# Reading a minibinder interface through its substitutions

The target, an NADPH-dependent FMN reductase-like domain-containing protein: MIKIEIIFVNASQNKSGNTSRMGEKYLQGKAYEQMNLVDYKIYQLNQNYSDDQFEQAFSQLNKADWIVLGTPVYWHDMSAYLKTLLERLSQDSHFDDLSGKRISVLIQGSDPSDTIKPVTNIIKRFANSARMEFVDAMEDF

The starting design, a helical minibinder of 75 residues: MTRREILRELLELLEAEDAAEVYRLINRELTEDARGLRKRGGAALFDPAIMRANQDAYRRMFRAFIEELLAREEQ

The site on the target combines hydrophobic Ile2, acidic Asp65, Asp96, Asp97 and Glu133, basic Arg102 and Arg131, and a loop running from Ser99 to Lys101. The binder's first helix lies by target Ile2, and its second crosses Asp65 and the loop. Its third helix faces target Asp97, while its fourth reaches target Arg131 and Glu133.

All structures and binding outcomes here are computed, not measured. Each candidate is made from, and compared with, the best design so far, called the parent. Substitutions always refer to the binder.

## 1. L10Y+R24E+R38Y

Relative to the parent, L10Y+R24E+R38Y greatly weakens the predicted association. In the parent, binder Leu10 rests against target Ile2, binder Arg24 lies along target Asp65, Gly100 and Lys101, and binder Arg38 forms a salt bridge with target Asp97. The candidate has no reliable placement. Losing the bridge or crowding Ile2 could contribute, but the effects cannot be separated.

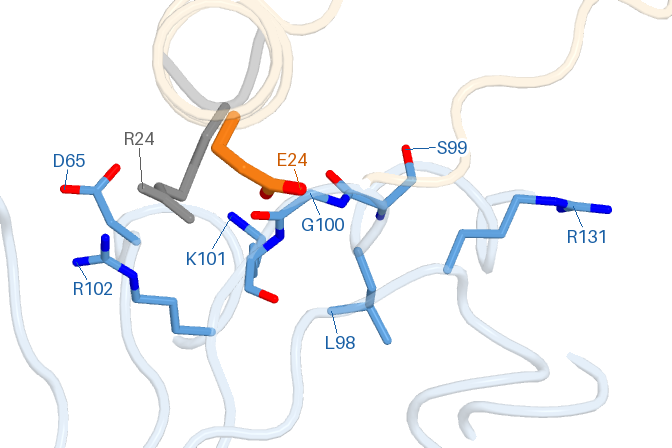
R24E overlaid on the parent's pose near target Asp65, Lys101 and Arg102, with the old side chain gray, the new one orange and target residues blue. Each close-up shows one of several predicted models, with close polar atoms joined by dashes; the description keeps to bonds found in a majority of the models.

## 2. E9Y+P48Y

I'd call E9Y+P48Y a heavy loser for predicted binding. Binder Glu9, in the first helix, hydrogen-bonds to the backbone of target Ile2, and binder Pro48, in the fourth, leans against target Arg131. Bulky tyrosines may fit neither place, although the modelled complex is too uncertain to show this.

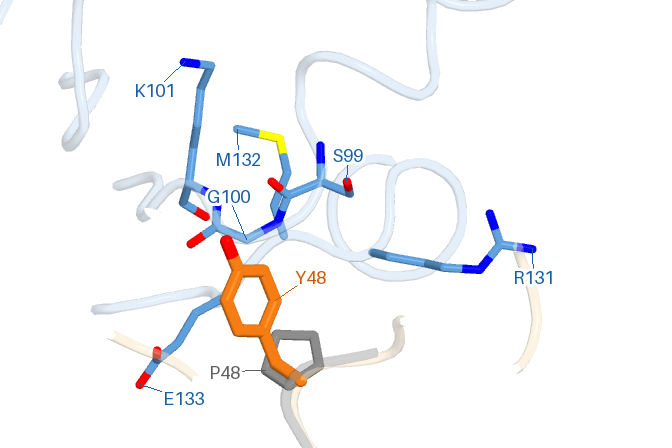
P48Y overlaid on the parent's pose, near target Arg131, Met132 and Glu133.

## 3. E21H+F46P

Here's my read on E21H+F46P: probably a large loss in predicted affinity. Binder Glu21, in the second helix, pairs with target Arg102, while binder Phe46 only grazes target Ser99 and Arg131 from a loop. No dependable binding mode emerges. A mostly neutral histidine would give up the charge pair, and proline may distort the loop.

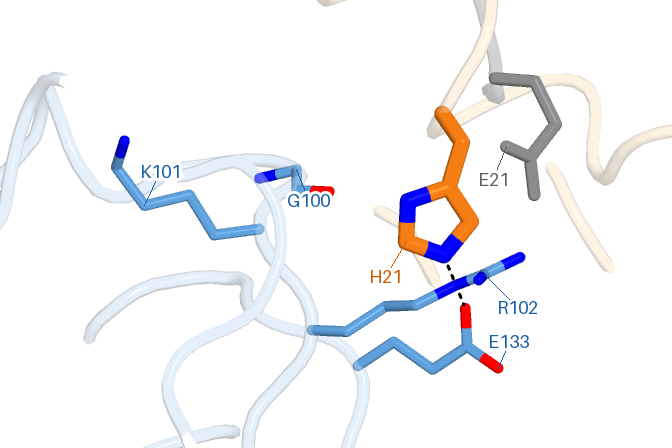
E21H beside target Lys101, Arg102 and Glu133.

## 4. R24M+R52T

R24M+R52T is expected to strengthen the complex. In the binder's second helix, Met24 keeps arginine's contacts with target Asp65, Gly100 and Lys101 without putting a positive charge beside target Arg102. In its fourth helix, Thr52 gives up the salt bridge to target Glu133 and finds no lasting partner. Binder Glu21 also no longer sits near that like-charged glutamate. Less repulsion plausibly outweighs the lost bridge, though this candidate alone cannot divide the credit. Both substitutions carry forward.

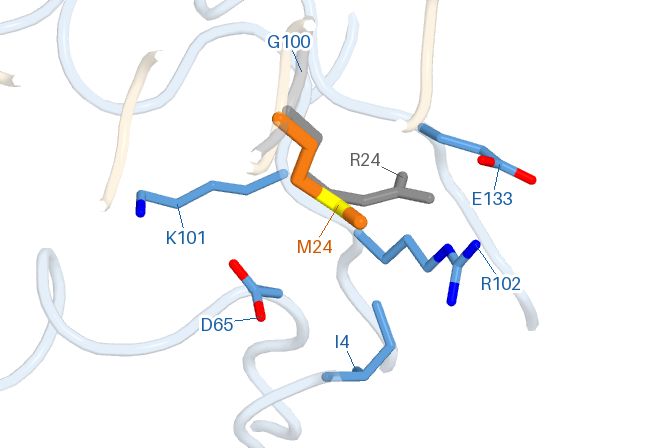
R24M among target Asp65, Gly100, Lys101 and Arg102.

## 5. L25H+R28Q

Relative to the new parent, L25H+R28Q sharply weakens the modelled association. Both positions are in the binder's second helix: Leu25 touches target Ile2, and Arg28 forms a salt bridge with target Asp65 and a hydrogen bond to the backbone of target Lys3. The candidate's position is unresolved. Histidine is more polar than leucine, and glutamine lacks arginine's charge and reach, so either could be responsible.

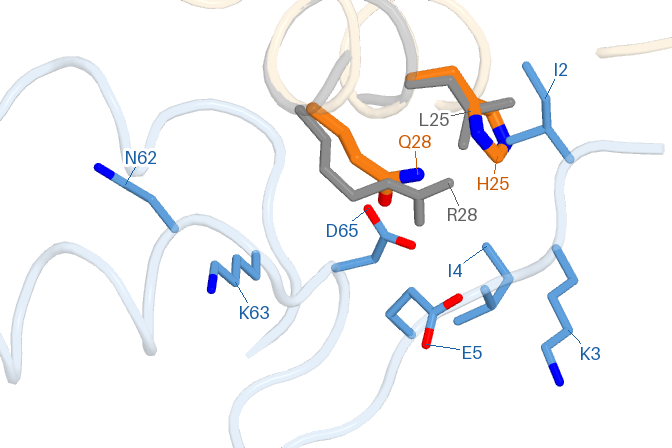
R28Q and L25H overlaid on the parent's pose, near target Ile2, Lys3 and Asp65.

## 6. N27S

I'd call N27S about neutral for predicted binding. Binder Asn27, in the second helix, hydrogen-bonds to the backbone of target Asp97 and Ser99, whereas the shorter serine only brushes them. These bonds apparently add little, perhaps because they replace similar bonds to water. The parent keeps Asn27.

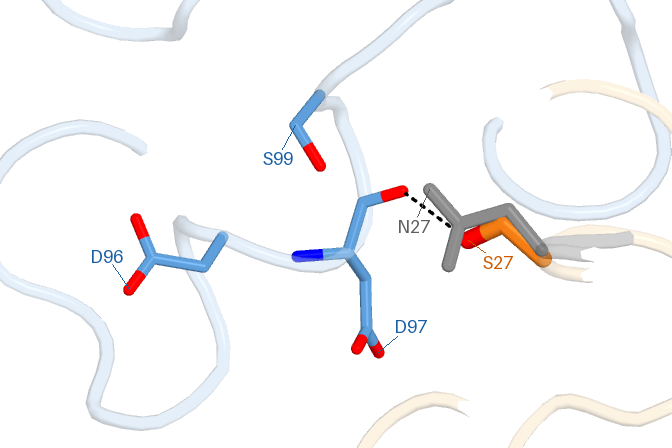
N27S beside target Asp96, Asp97 and Ser99.

## 7. M24R

My read on M24R is probably a large loss in computed affinity. Methionine's fit against target Asp65, Gly100 and Lys101 gives way to an uncertain complex. This lone reversal shows that binder Met24 matters in this parent, plausibly because arginine repels target Arg102. The starting design does dock with Arg24, but it also has binder Arg52, whose salt bridge may compensate.

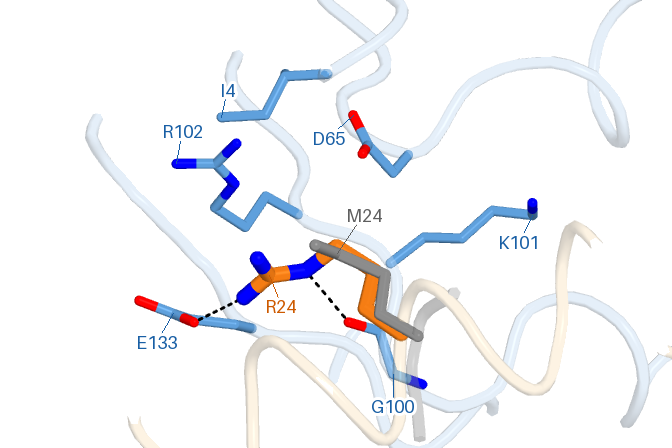
M24R among target Asp65, Gly100, Lys101 and Arg102.

## 8. M24R+A43V+D47T

M24R+A43V+D47T is expected to weaken the complex severely. Besides replacing Met24, it alters the binder loop where Ala43 makes a backbone hydrogen bond to target Arg131 and Asp47 skims the same residue. No convincing arrangement results. Because M24R is so damaging alone, we learn little about the loop substitutions.

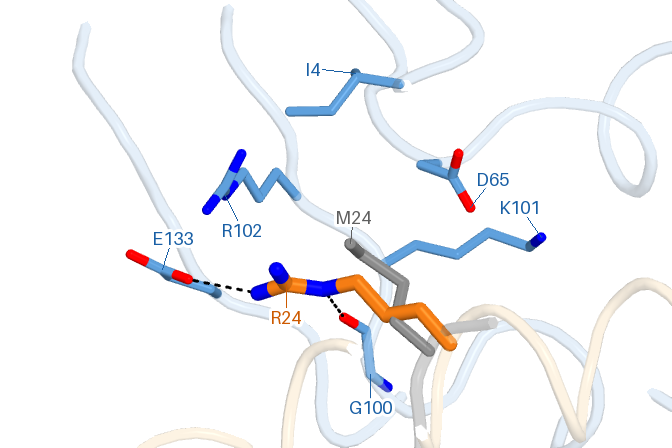
M24R with target Asp65, Arg102 and Glu133.

## 9. E29M

Relative to the parent, E29M greatly strengthens the predicted association. Binder Glu29, in the second helix, hardly reaches target Ile2, but methionine settles against it. Elsewhere, binder Met1 regains contact with target Ile2, and binder Arg28 picks up target Ala64. The likely explanation is that a flexible nonpolar side chain covers isoleucine better than a carboxylate, which prefers water. Met29 joins Met24 and Thr52 in the parent.

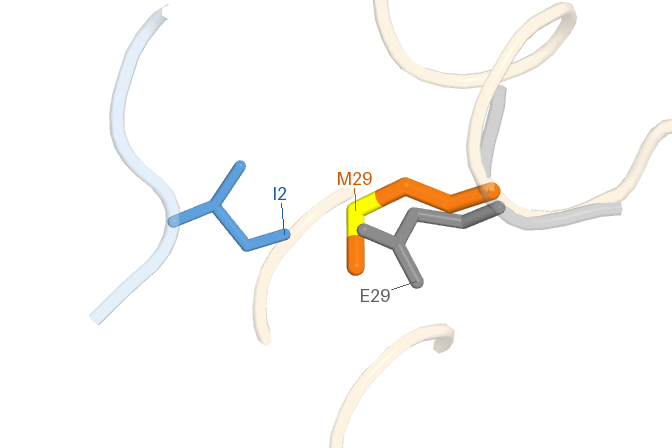
E29M beside target Ile2.

## 10. E9K+F46H

I'd call E9K+F46H a loser by a wide margin for modelled binding. Binder Glu9 lies against target Met1 and Ile2 and hydrogen-bonds to the latter's backbone, while binder Phe46 is marginal to the interface. The candidate cannot be placed with assurance. Lysine's side chain cannot accept a hydrogen bond as glutamate does, though losing Phe46 might also disturb the binder's own fold.

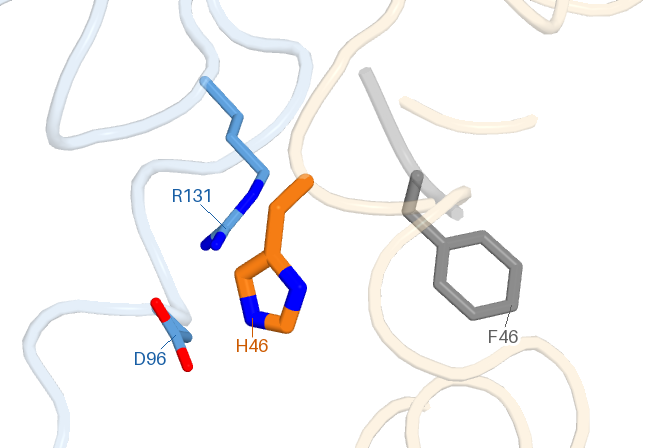
F46H overlaid on the parent's pose, near target Asp96 and Arg131.

## 11. M1Q+A44L

Here's my read on M1Q+A44L: probably a loss in predicted affinity. The binder's terminal Met1 sits against target Ile2, whereas glutamine makes only glancing contact with target Met1 and Ile2. At binder loop position 44, alanine and leucine alike scarcely meet target Arg131. Thinner nonpolar cover for Ile2 is a reasonable explanation, though it is not isolated here.

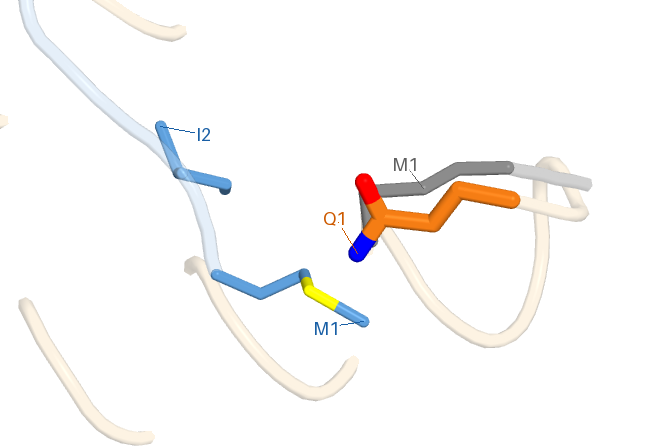
M1Q beside target Met1 and Ile2.

## 12. E9V+T31Y+R38K

Note that E9V+T31Y+R38K is expected to weaken the complex greatly. Valine cannot make binder Glu9's hydrogen bond to the target backbone. In the binder's third helix, tyrosine adds bulk where Thr31 just reaches target Asp97, and lysine keeps Arg38's charge but changes the geometry offered to that aspartate. Without a trustworthy model of the complex, each remains a possible cause.

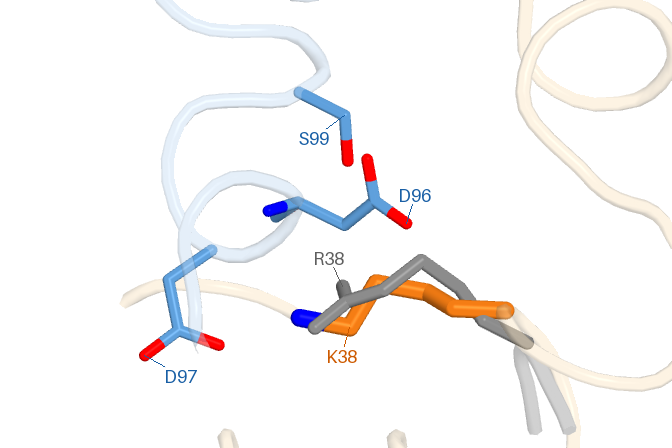
R38K overlaid on the parent's pose, near target Asp96, Asp97 and Ser99.

## 13. M24Q+F46I

Compared with the parent, M24Q+F46I makes the predicted association far weaker. Binder Met24 nestles against target Asp65 and Gly100 through Arg102, binder Phe46 has only faint contacts, and the candidate finds no clear seat. Glutamine is close to methionine in size and uncharged, so nonpolar character may matter at position 24. The accompanying F46I keeps that inference tentative.

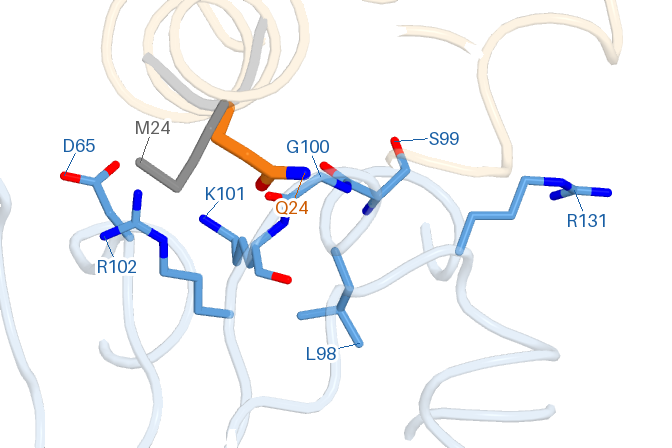
M24Q overlaid on the parent's pose, among target Asp65, Gly100, Lys101 and Arg102.

## 14. R38M

I'd call R38M a major loser for computed binding. Binder Arg38 lies against target Asp96 and forms a salt bridge with Asp97. With methionine, the complex is no longer well defined. This substitution stands alone and keeps a long side chain, which suggests that the acidic patch needs arginine's charge and hydrogen bonding.

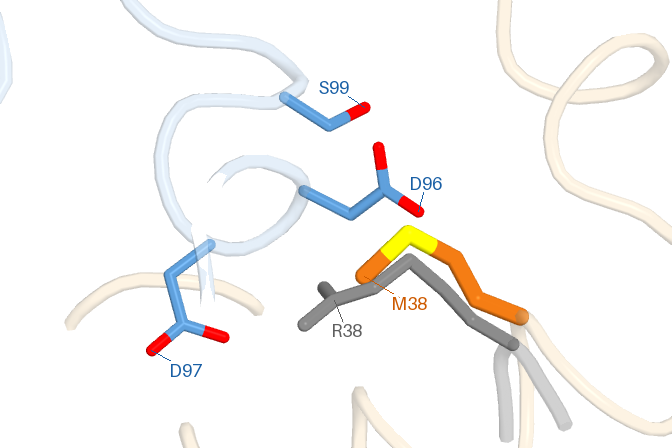
R38M beside target Asp96, Asp97 and Ser99.

## 15. M24R+A43V

My read on M24R+A43V is probably a steep loss in predicted affinity. In this parent, binder Met24 contacts target Arg102 directly, and binder Ala43 only skims target Asp96 and Arg131. The candidate's contacts cannot be trusted, but the result again fits repulsion between binder Arg24 and target Arg102. The effect of A43V remains unknown.

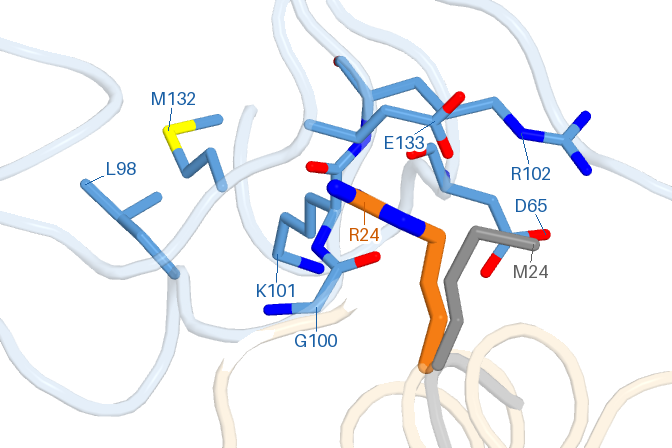
M24R overlaid on the parent's pose, near target Asp65, Lys101 and Arg102.

## 16. N27Y+R28Y+A43K

N27Y+R28Y+A43K is expected to leave the complex much weaker. Tyrosines replace binder Asn27 and Arg28, both hydrogen-bonded to the target backbone, and lysine brings positive charge to the loop near target Arg131. No settled binding mode is found. Since serine is tolerated at position 27, ring bulk or the loss of Arg28's bridge to target Asp65 seems a likelier cause than losing asparagine's bonds.

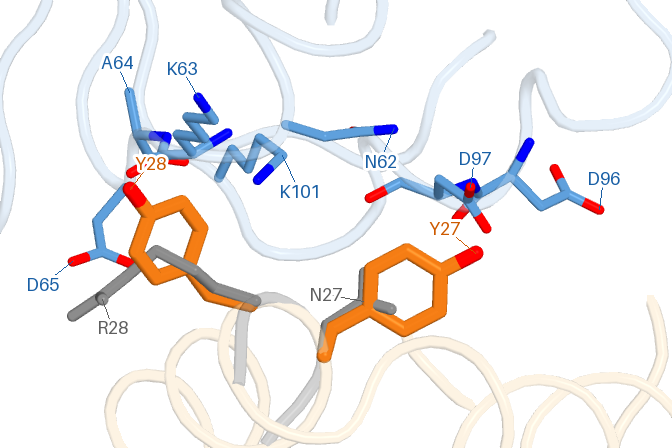
R28Y and N27Y overlaid on the parent's pose, near target Lys63, Asp65 and Asp97.

## 17. T31R+A44E+T52R

Relative to the parent, T31R+A44E+T52R strengthens the predicted association. Binder Arg31 extends along target Asn62 and Asp97, where threonine only grazes the aspartate. Binder Arg52 restores the salt bridge to target Glu133, although binder Glu21 again comes near that negative charge. Binder Glu44, like alanine, hardly engages target Arg131. The arginines plausibly suit their acidic neighbours, but no substitution can be credited alone. All three are kept.

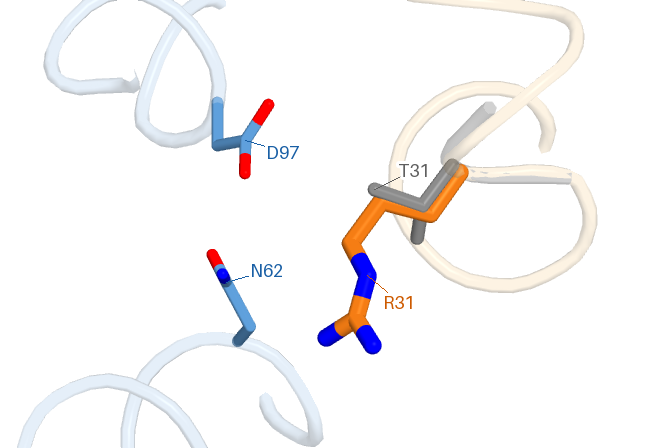
T31R beside target Asn62 and Asp97.

## The resulting design

Candidate 17 is the best overall, with far better predicted binding than the start. Its net changes are R24M+E29M+T31R+A44E, since position 52 has returned to arginine.

Its sequence: MTRREILRELLELLEAEDAAEVYMLINRMLREDARGLRKRGGAELFDPAIMRANQDAYRRMFRAFIEELLAREEQ

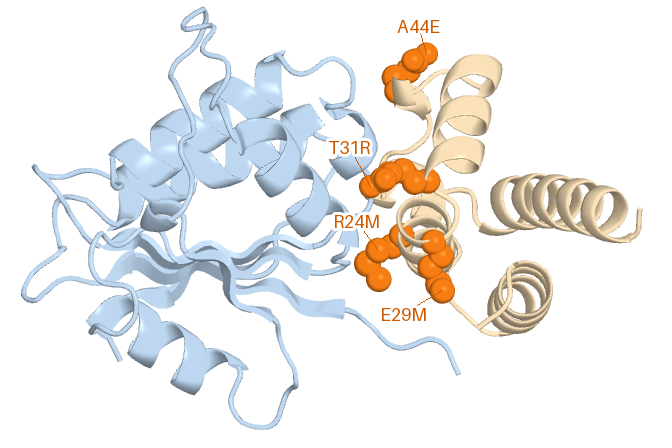
The whole final complex, with the target pale blue, the binder pale orange and side chains that differ from the start as orange spheres.

## What this target wants from a binder

The predictions favor nonpolar cover for target Ile2, supplied by binder Met1, Leu10, Leu25 and Met29, and an uncharged, flexible methionine at binder position 24 beside target Arg102. They also favor arginines facing the target's acids: binder Arg28 at Asp65, binder Arg31, Arg35 and Arg38 around Asp97, and binder Arg52 at Glu133. The evidence is firmest for Met24, Met29 and Arg38, each tested alone.

Binder Glu9, bonded to the target backbone, and Glu21, paired with target Arg102, look worth keeping, as does binder Phe46, whose light contacts do not explain its apparent importance. All three are changed only in combinations. Binder position 27 tolerates serine.

The predictions disfavor arginine at binder position 24, at least alongside Thr52, and loss of charge at 38. More tentatively, they disfavor neutral residues at 28 and polar replacements for the nonpolar side chains around target Ile2. Methionine is favored over arginine at 24 and the reverse holds at 38, so each side chain is best chosen for the patch of target it faces.